How do you bind a patch of protein where acidic side chains sit among exposed loop backbone and an arginine? Polar groups like these are comfortable in water, and a binder has to compensate for any water it displaces. That is the problem this site on alkyl hydroperoxide reductase E poses for a nanobody (VHH).

Target sequence: MAVQPGDPAPDFTLQDTHGTPVHLADVLADGPVLVVFYPFAFSGICTGELCELRDNIEEFETAGVRLLAVSTDPVFTLKAWQQQEGFGFDLLSDFWPHGDVARAYGVLDEQNGHALRGTFLIDADGVVRWAVVNPRGQRRDLEAYRAALAEI

Starting nanobody: EVQLVESGGGLVQPGGSLRLSCAASGFDTYYYWMSWVRQAPGKGLEWVAVISSSGSLIDYVDSVKGRFTISRDNAKKSLYLQMNSLRAEDTAVYYCARVRRNRKGWDESNIRVRGQGTLVTVSS

Structure prediction before any mutation:
């Protein structure tokens, strides 16, 4: 069962594309966080989604929300993708232990080993304020993120 | 270990200019909001300026608007404050700070990490 609005957000520490640990509770101390799970780097749907976030980053900055994009790809894969596409937010690796964070959020596809398109807005107190889970083949649109931002 | 190291302070005459620099280490500055705060002799801490992660959102305390410019270079992990038309009341220790993502007004609790500061003295 995926994490629901009103639930405490499962904590985590994952590496970014530079191998630097990013600890959710530390990020939340600075303000709200939107955690965006996605299946695979370099895929067409995921590229379209994250490029849309990149191109609209100012809406998230205006709301004081930091984006954390999470997949089960290894760090070097995410680094190459971030460099290619110019993403201005964290890409975090849930590669090992494989999918542990996606599983904690209830968005790991256990049969195929990738994250579903789970989106979670977490307030500065660590409480989930908004949550939507899309299947792998269903792209999120900008209005979904705007609905999340309205909850803060 | 997270560190912020300020430089560029000094003695300057009223009307003069200084450029402060802040070198960050131990974190990726690209993902954090940064600020300059200052403390005049015998006074409390005053917020001066804030800049968002991308640099798209910038704000200043009213007393420095039009005279000071905050900027950042994330590739160099650096934060800057260009100070023009300096006044005696700008005399203070200036601190580089990593801050919470709070746009709606200054609160001293917004400072998450602060450097040791660099002294700016504006005097004839």
């Amino acid at each position: 069962m995926a994490v629901q609005p009103g639930d405490p957000a499962p904590d985590f520490t994952l590496q970014d594309t530079h191998g630097t640990p990013v600890h959710l509770a530390d990020v939340l101390a600075d303000g709200p966080v939107l955690v965006v799970f996605y299946p695979f780097a370099f895929s067409g749907i995921c590229t379209g989604e994250l490029c849309e976030l990149r191109d609209n980053i100012e809406e998230f900055e205006t709301a004081g929300v930091r984006l954390l994009a999470v997949s089960t790809d290894p760090v070097f894969t995410l680094k190459a993708w971030q460099q290619q596409e110019g993403f201005g937010f964290d890409l975090l690796s849930d590669f090992w232990p494989h999918g542990d964070v996606a599983r904690a959020y209830g968005v790991l596809d256990e049969q195929n080993g990738h994250a579903l398109r789970g989106t979670f807005l977490i307030d500065a107190d660590g409480v989930v304020r908004w949550a939507v889970v899309n299947p792998r083949g269903q792209r999120r649109d900008l209005e979904a993120y705007r609905a999340a931002l309205a909850e803060i | 270990e997270v560190q912020l190291v300020e430089s560029g302070g000094g003695l300057v005459q009223p009307g003069g200019s200084l450029r402060l620099s802040c070198a960050a280490s131990g974190f990726d500055t690209y993902y954090y909001w940064m600020s300059w705060v200052r403390q005049a002799p015998g006074k409390g801490l005053e917020w001066v300026a804030v800049i968002s992660s991308s640099g798209s959102l910038i704000d200043y305390v009213d007393s420095v608007k039009g005279r000071f410019t905050i900027s950042r270079d994330n590739a160099k992990k650096s934060l800057y404050l260009q100070m023009n038309s300096l006044r005696a009341e700008d005399t203070a220790v200036y601190y580089c700070a990593r801050v919470r993502r709070n746009r709606k007004g200054w609160d001293e609790s917004n400072i998450r990490v602060r450097g040791q500061g660099t002294l700016v003295t504006v005097s004839s």

All structures and binding effects here come from computation rather than measurement. Numbering is sequential along each chain, without an antibody scheme. Each round mutates the running best, initially the starting nanobody, and is compared with it.

## Round 1

S54K/R100Q/R101Y changes two binder loops. In CDR2, Ser54 hydrogen-bonds to target Glu61 through both backbone and hydroxyl. In CDR3, Arg100 and Arg101 lie against target Asp30 and bond to the target backbone, Arg100 at Ala29 and Arg101 at Asp30, Gly31, Pro32 and Gly64.

The combination is predicted to be strongly deleterious. No reliable complex emerges. Losing so much hydrogen bonding is a plausible cause, but the blame cannot be divided among the mutations.

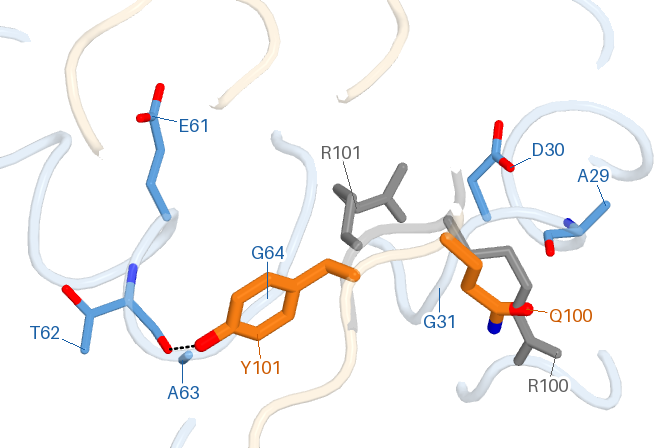
R101Y and R100Q near target Ala29, Asp30, Gly31 and Gly64, with old side chains gray, new ones orange and target residues blue. These views use one predicted model apiece and draw its polar contacts as dashes; some don't hold up in repeat predictions, and the text doesn't count them.

## Round 2

R112N replaces a CDR3 arginine that forms a salt bridge with target Asp30. This is predicted to impair binding severely, and the nanobody can no longer be placed with confidence. Asparagine is shorter and uncharged, so the likely loss is a positive charge that reaches the carboxylate.

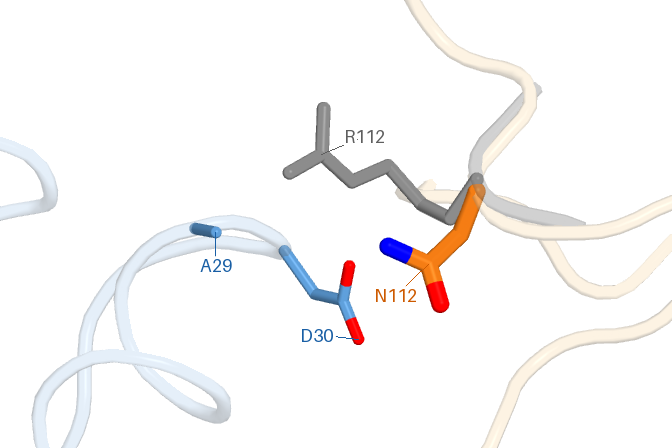
R112N, overlaid on the earlier pose, with target Ala29 and Asp30.

## Round 3

W33S/S54N/R103M alters binder Ser54, a partner of target Glu61, and two lighter contacts: binder Trp33 grazes target Glu61 and Gly64, and binder Arg103 grazes target Thr62.

Predicted binding is greatly impaired, with no dependable pose to inspect. Asparagine may fit poorly beside Glu61, or the tryptophan may support the binder's loops, but this round cannot separate those possibilities.

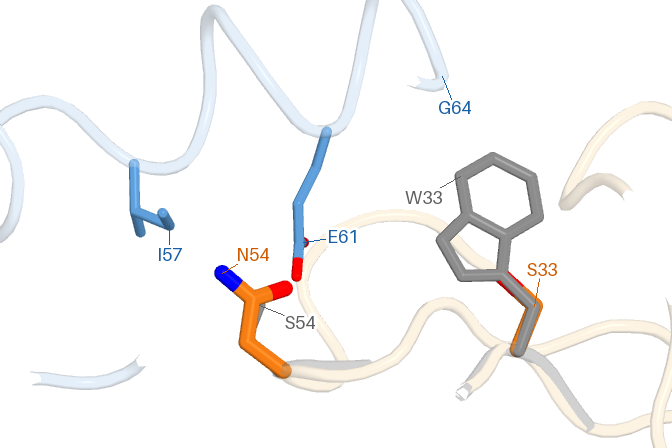
S54N and W33S, overlaid on the earlier pose, with target Ile57, Glu61 and Gly64.

## Round 4

S53K puts a positive charge at a CDR2 position that only brushes target Glu61. The mutation is predicted to be highly deleterious. The binding geometry is unresolved, though one reasonable inference is that this turn cannot accommodate a long side chain, even with an opposite charge nearby.

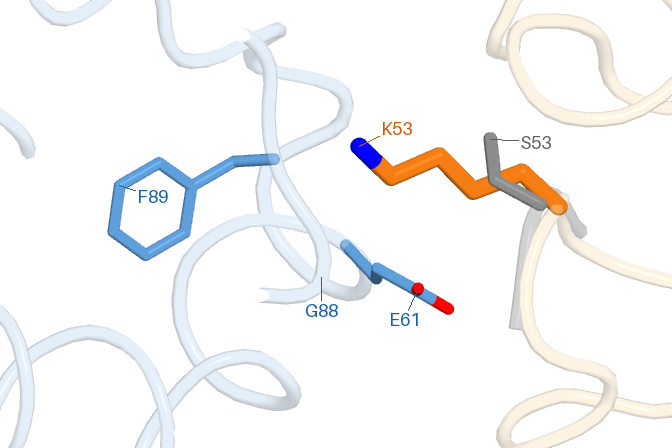
S53K with target Glu61, Gly88 and Phe89.

## Round 5

S52F/S53T/R100G removes binder Ser52's hydrogen bond to target Glu61, adds a branch at neighboring Ser53, and deletes the Arg100 side chain that meets target Ala29 and Asp30.

The set is predicted to impair binding, so the starting nanobody remains the running best. There is no trustworthy pose, and either crowding around Glu61 or the lost CDR3 contact could contribute.

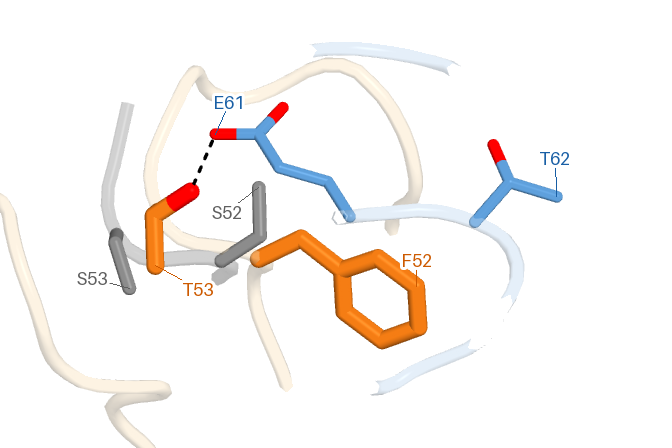
S52F and S53T beside target Glu61 and Thr62.

## Round 6

Y31N shrinks a CDR1 tyrosine that rests against target Arg66, Phe89 and Asp90. It is predicted to be strongly beneficial, and this variant becomes the running best.

Asn31 keeps only the Arg66 contact, which does not by itself explain the gain. The interface may settle differently around the smaller residue: in this design, binder Trp33 rests against target Glu61 and Gly64, which it previously only grazed.

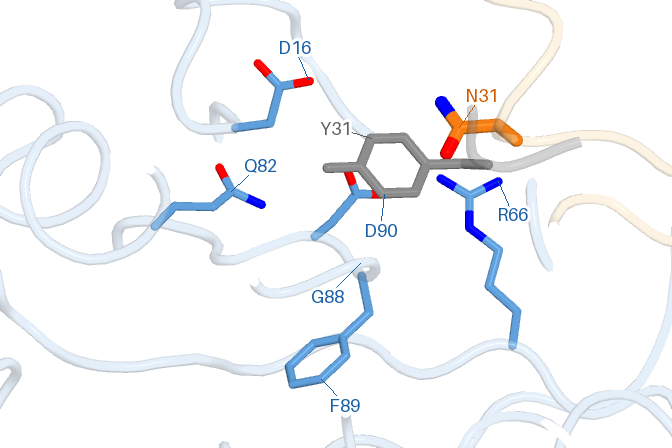
Y31N with target Arg66, Phe89, Asp90 and their neighbors.

## Round 7

S53G removes the side chain from binder Ser53, which has only a marginal contact with target Glu61. The predicted effect is neutral, and the mutation is not carried forward.

Gly53 makes a backbone hydrogen bond to Glu61, and binder Tyr30 and Asn31 gain bonds to target Asp90, while binder Trp33 loses its packing against target Gly64. The gains and losses may simply cancel.

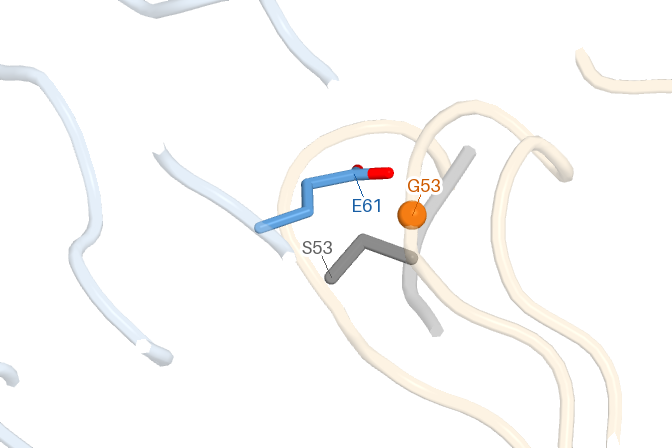
S53G next to target Glu61.

## Round 8

L57Q exchanges a CDR2 leucine lying against target Thr62 for a polar residue of similar size. A large impairment of binding is predicted, and the model gives no convincing complex. Leucine probably covers the threonine's methyl group, a small nonpolar contact that an amide would replace poorly.

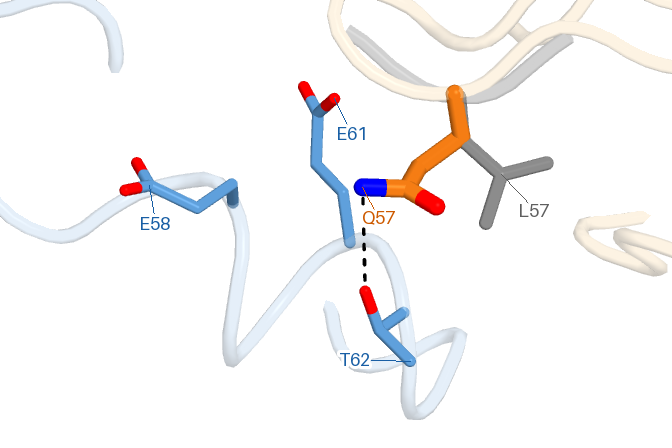
L57Q with target Glu58, Glu61 and Thr62.

## Round 9

R112M swaps the binder arginine paired with target Asp30 for a long, uncharged side chain. The change is predicted to be strongly deleterious and leaves the pose uncertain. Neither asparagine's polarity nor methionine's length substitutes for arginine, which points to the salt bridge as the feature that matters.

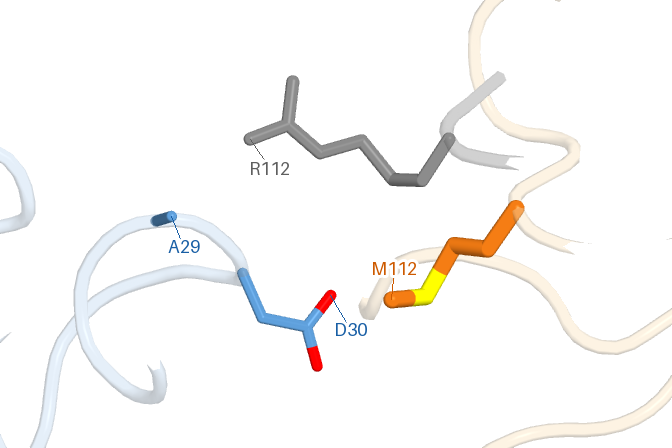
R112M near target Ala29 and Asp30.

## Round 10

S54Y/L57N/R100K changes the binder residues that meet target Glu61, Thr62 and Asp30, respectively. Together they are predicted to impair binding substantially.

The pose shifts. Binder Tyr54 keeps the backbone bond to Glu61, contacts target Ile57 and Phe89, and bonds to the backbone of target Leu67. However, binder Asn57 leaves Thr62, Lys100 finds no stable partner, and Asn31 and Trp33 lose their packing. Binder Tyr30 picks up target Gln82 and Asp90, but binder Asp28 also approaches Asp90, a like charge. The new contacts apparently fail to repay the disruption.

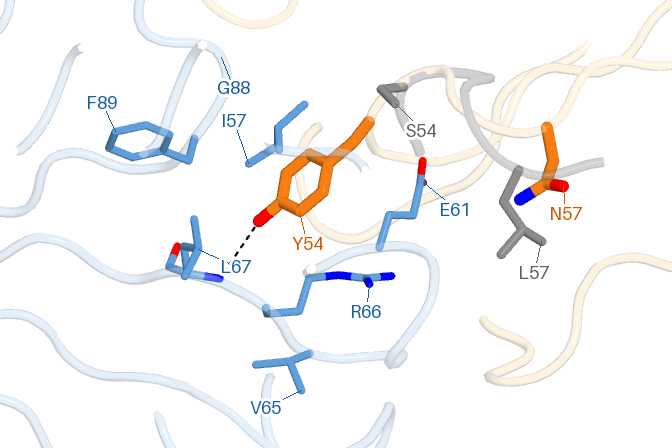
S54Y and L57N with target Ile57, Glu61, Leu67 and Phe89.

## Round 11

S53Y/S56K/R101S enlarges two binder serines: Ser53, which skims target Glu61, and Ser56, which bonds to it and touches target Glu58. It also shortens binder Arg101, whose side chain bonds to the target backbone at Gly31, Pro32 and Gly64.

The prediction is strongly deleterious, without a well-defined complex. Bulk at position 53 and loss of the arginine's bonds are both credible causes.

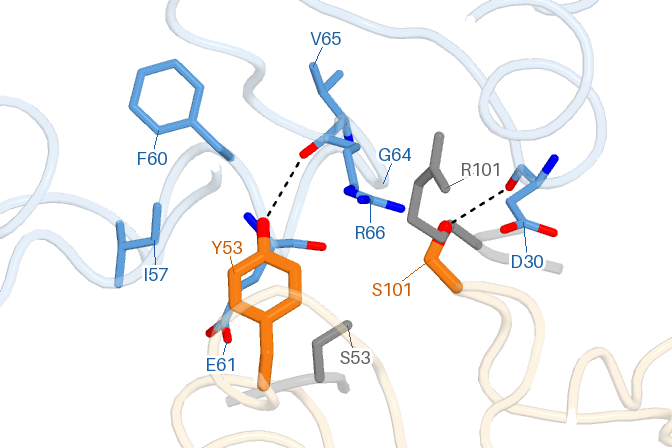
R101S and S53Y with target Asp30, Glu61, Gly64 and Arg66.

## Round 12

S53A/S56A/K104D takes the hydroxyls off the same two serines near target Glu61 and reverses the charge of binder Lys104, which has no consistent target contact. This combination is predicted to be neutral, so the running best still carries only Y31N.

Ala53 still skims Glu61, Ala56 keeps the contact with target Glu58 but loses the hydrogen bond, and Asp104 stays unengaged. Barring compensation among the mutations, both hydroxyls look dispensable.

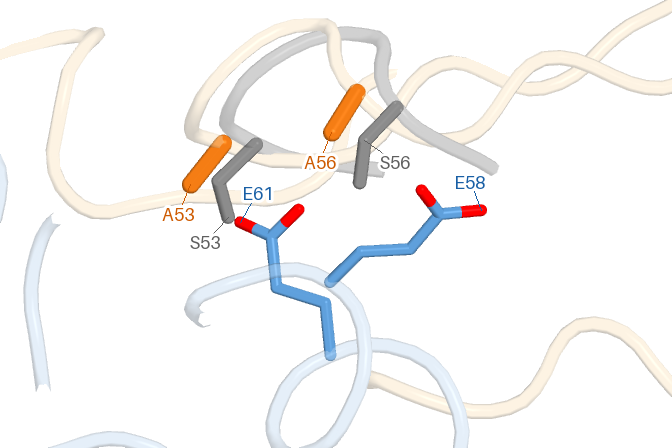
S56A and S53A beside target Glu58 and Glu61.

## Round 13

S53E/L57E/R101T puts acids at the binder positions next to target Glu61 and Thr62, and replaces the arginine spanning the target's Gly31 and Gly64 loops.

Binding is predicted to be severely impaired, and no pose is reliable enough to interpret. Repulsion from the acidic helix would make sense, although losing the leucine or the arginine could be sufficient.

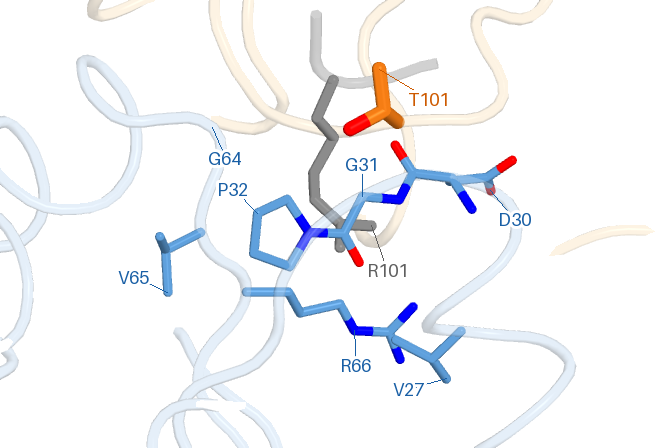
R101T, overlaid on the earlier pose, with target Asp30, Gly31, Pro32 and Gly64.

## Round 14

Y30N replaces a CDR1 tyrosine that, in the running best, makes only glancing contact with target His18. Predicted binding is essentially unchanged, and the tyrosine stays. Asn30 has no lasting target contact, and binder Ser56 loses its packing against target Glu58. Neither contact seems to contribute much in this background.

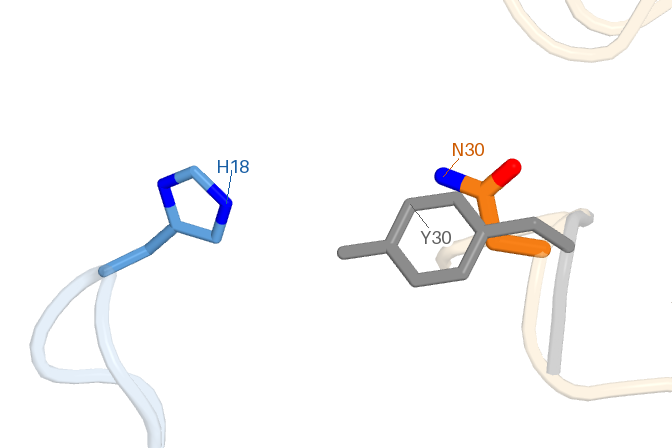
Y30N with target His18.

## Round 15

N31D/S53N/R100S alters a residue in each CDR: Asn31 against target Arg66, Ser53 at the edge of target Glu61, and Arg100 against target Asp30.

These mutations are predicted to be very deleterious, with the nanobody's placement left in doubt. Asp31 might attract Arg66, but it could also repel target Asp90. A larger residue at 53 and the loss of Arg100 are equally possible explanations.

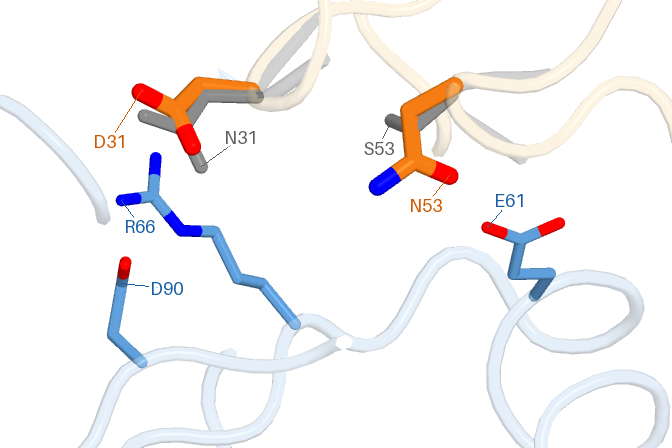
N31D and S53N, overlaid on the earlier pose, with target Glu61, Arg66 and Asp90.

## Round 16

N31Y/S53G/S54A restores tyrosine where binder Asn31 meets target Arg66, and trims two CDR2 serines. Ser53 lightly touches target Glu61, while Ser54 bonds to it through backbone and hydroxyl.

The set is predicted to improve binding and becomes the running best. Tyr31 contacts target Arg66 and Asp90. The Ser54 hydroxyl is gone, but Ala54 keeps its backbone bond to Glu61, and binder Gly53 and Ser56 add their own. Binder Trp33 loses its packing against Glu61, as does binder Arg101 against Arg66.

Smaller side chains probably let the turn wrap its backbone NH groups around the carboxylate. No single mutation can take the credit: S53G alone is predicted to be neutral, and removing Tyr31 is favorable in round 6, so context seems to matter.

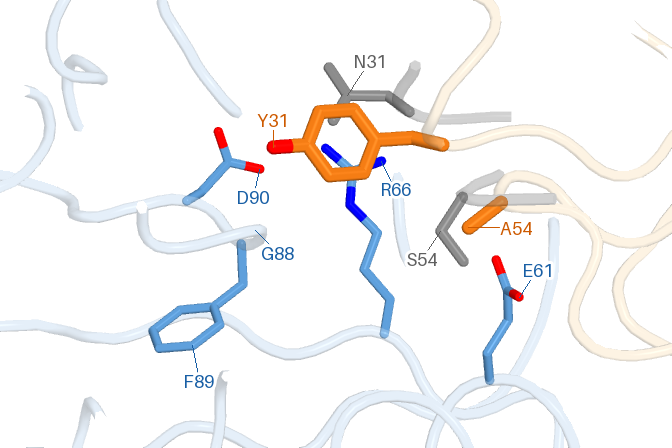
N31Y and S54A with target Glu61, Arg66, Phe89 and Asp90.

## What the predictions favor

The best design overall comes from round 16: EVQLVESGGGLVQPGGSLRLSCAASGFDTYYYWMSWVRQAPGKGLEWVAVISGAGSLIDYVDSVKGRFTISRDNAKKSLYLQMNSLRAEDTAVYYCARVRRNRKGWDESNIRVRGQGTLVTVSS

With position 31 back to tyrosine, it differs from the start only by S53G/S54A. It is predicted to bind much better than the start, and its interface is modelled with confidence.

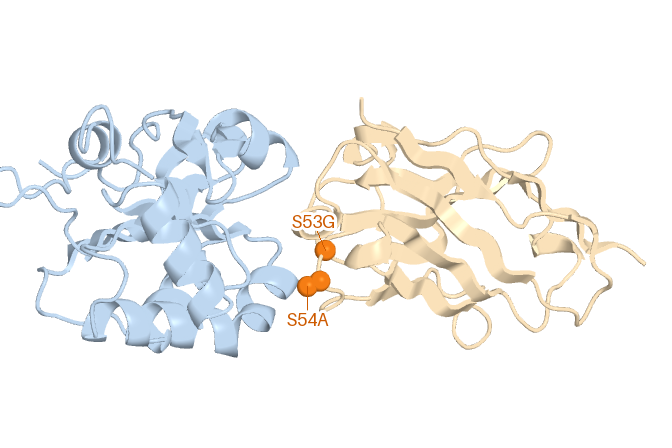
The whole final complex, with the target pale blue, the binder pale orange and side chains that differ from the start as orange spheres.

The predictions favor a compact CDR2 turn around target Glu61, with serine at binder position 52, glycine at 53, alanine at 54 and a small residue at 56. Backbone supplies much of the hydrogen bonding. Beside this turn, nonpolar Leu57 is preferred against target Thr62.

In CDR3, they favor arginines: Arg112 for its salt bridge to target Asp30, and Arg100 and Arg101 for bonds to exposed target backbone. The evidence is firmest for Arg112, since the other two change only in combinations. CDR1 appears more permissive, accepting tyrosine or asparagine at position 30 and, depending on context, at 31.

The predictions disfavor a long side chain at binder position 53, a polar replacement for Leu57 and loss of the charge at 112. Every combination that enlarges 52, 54 or 56 also fares worse, including those that offer this acidic surface an extra lysine.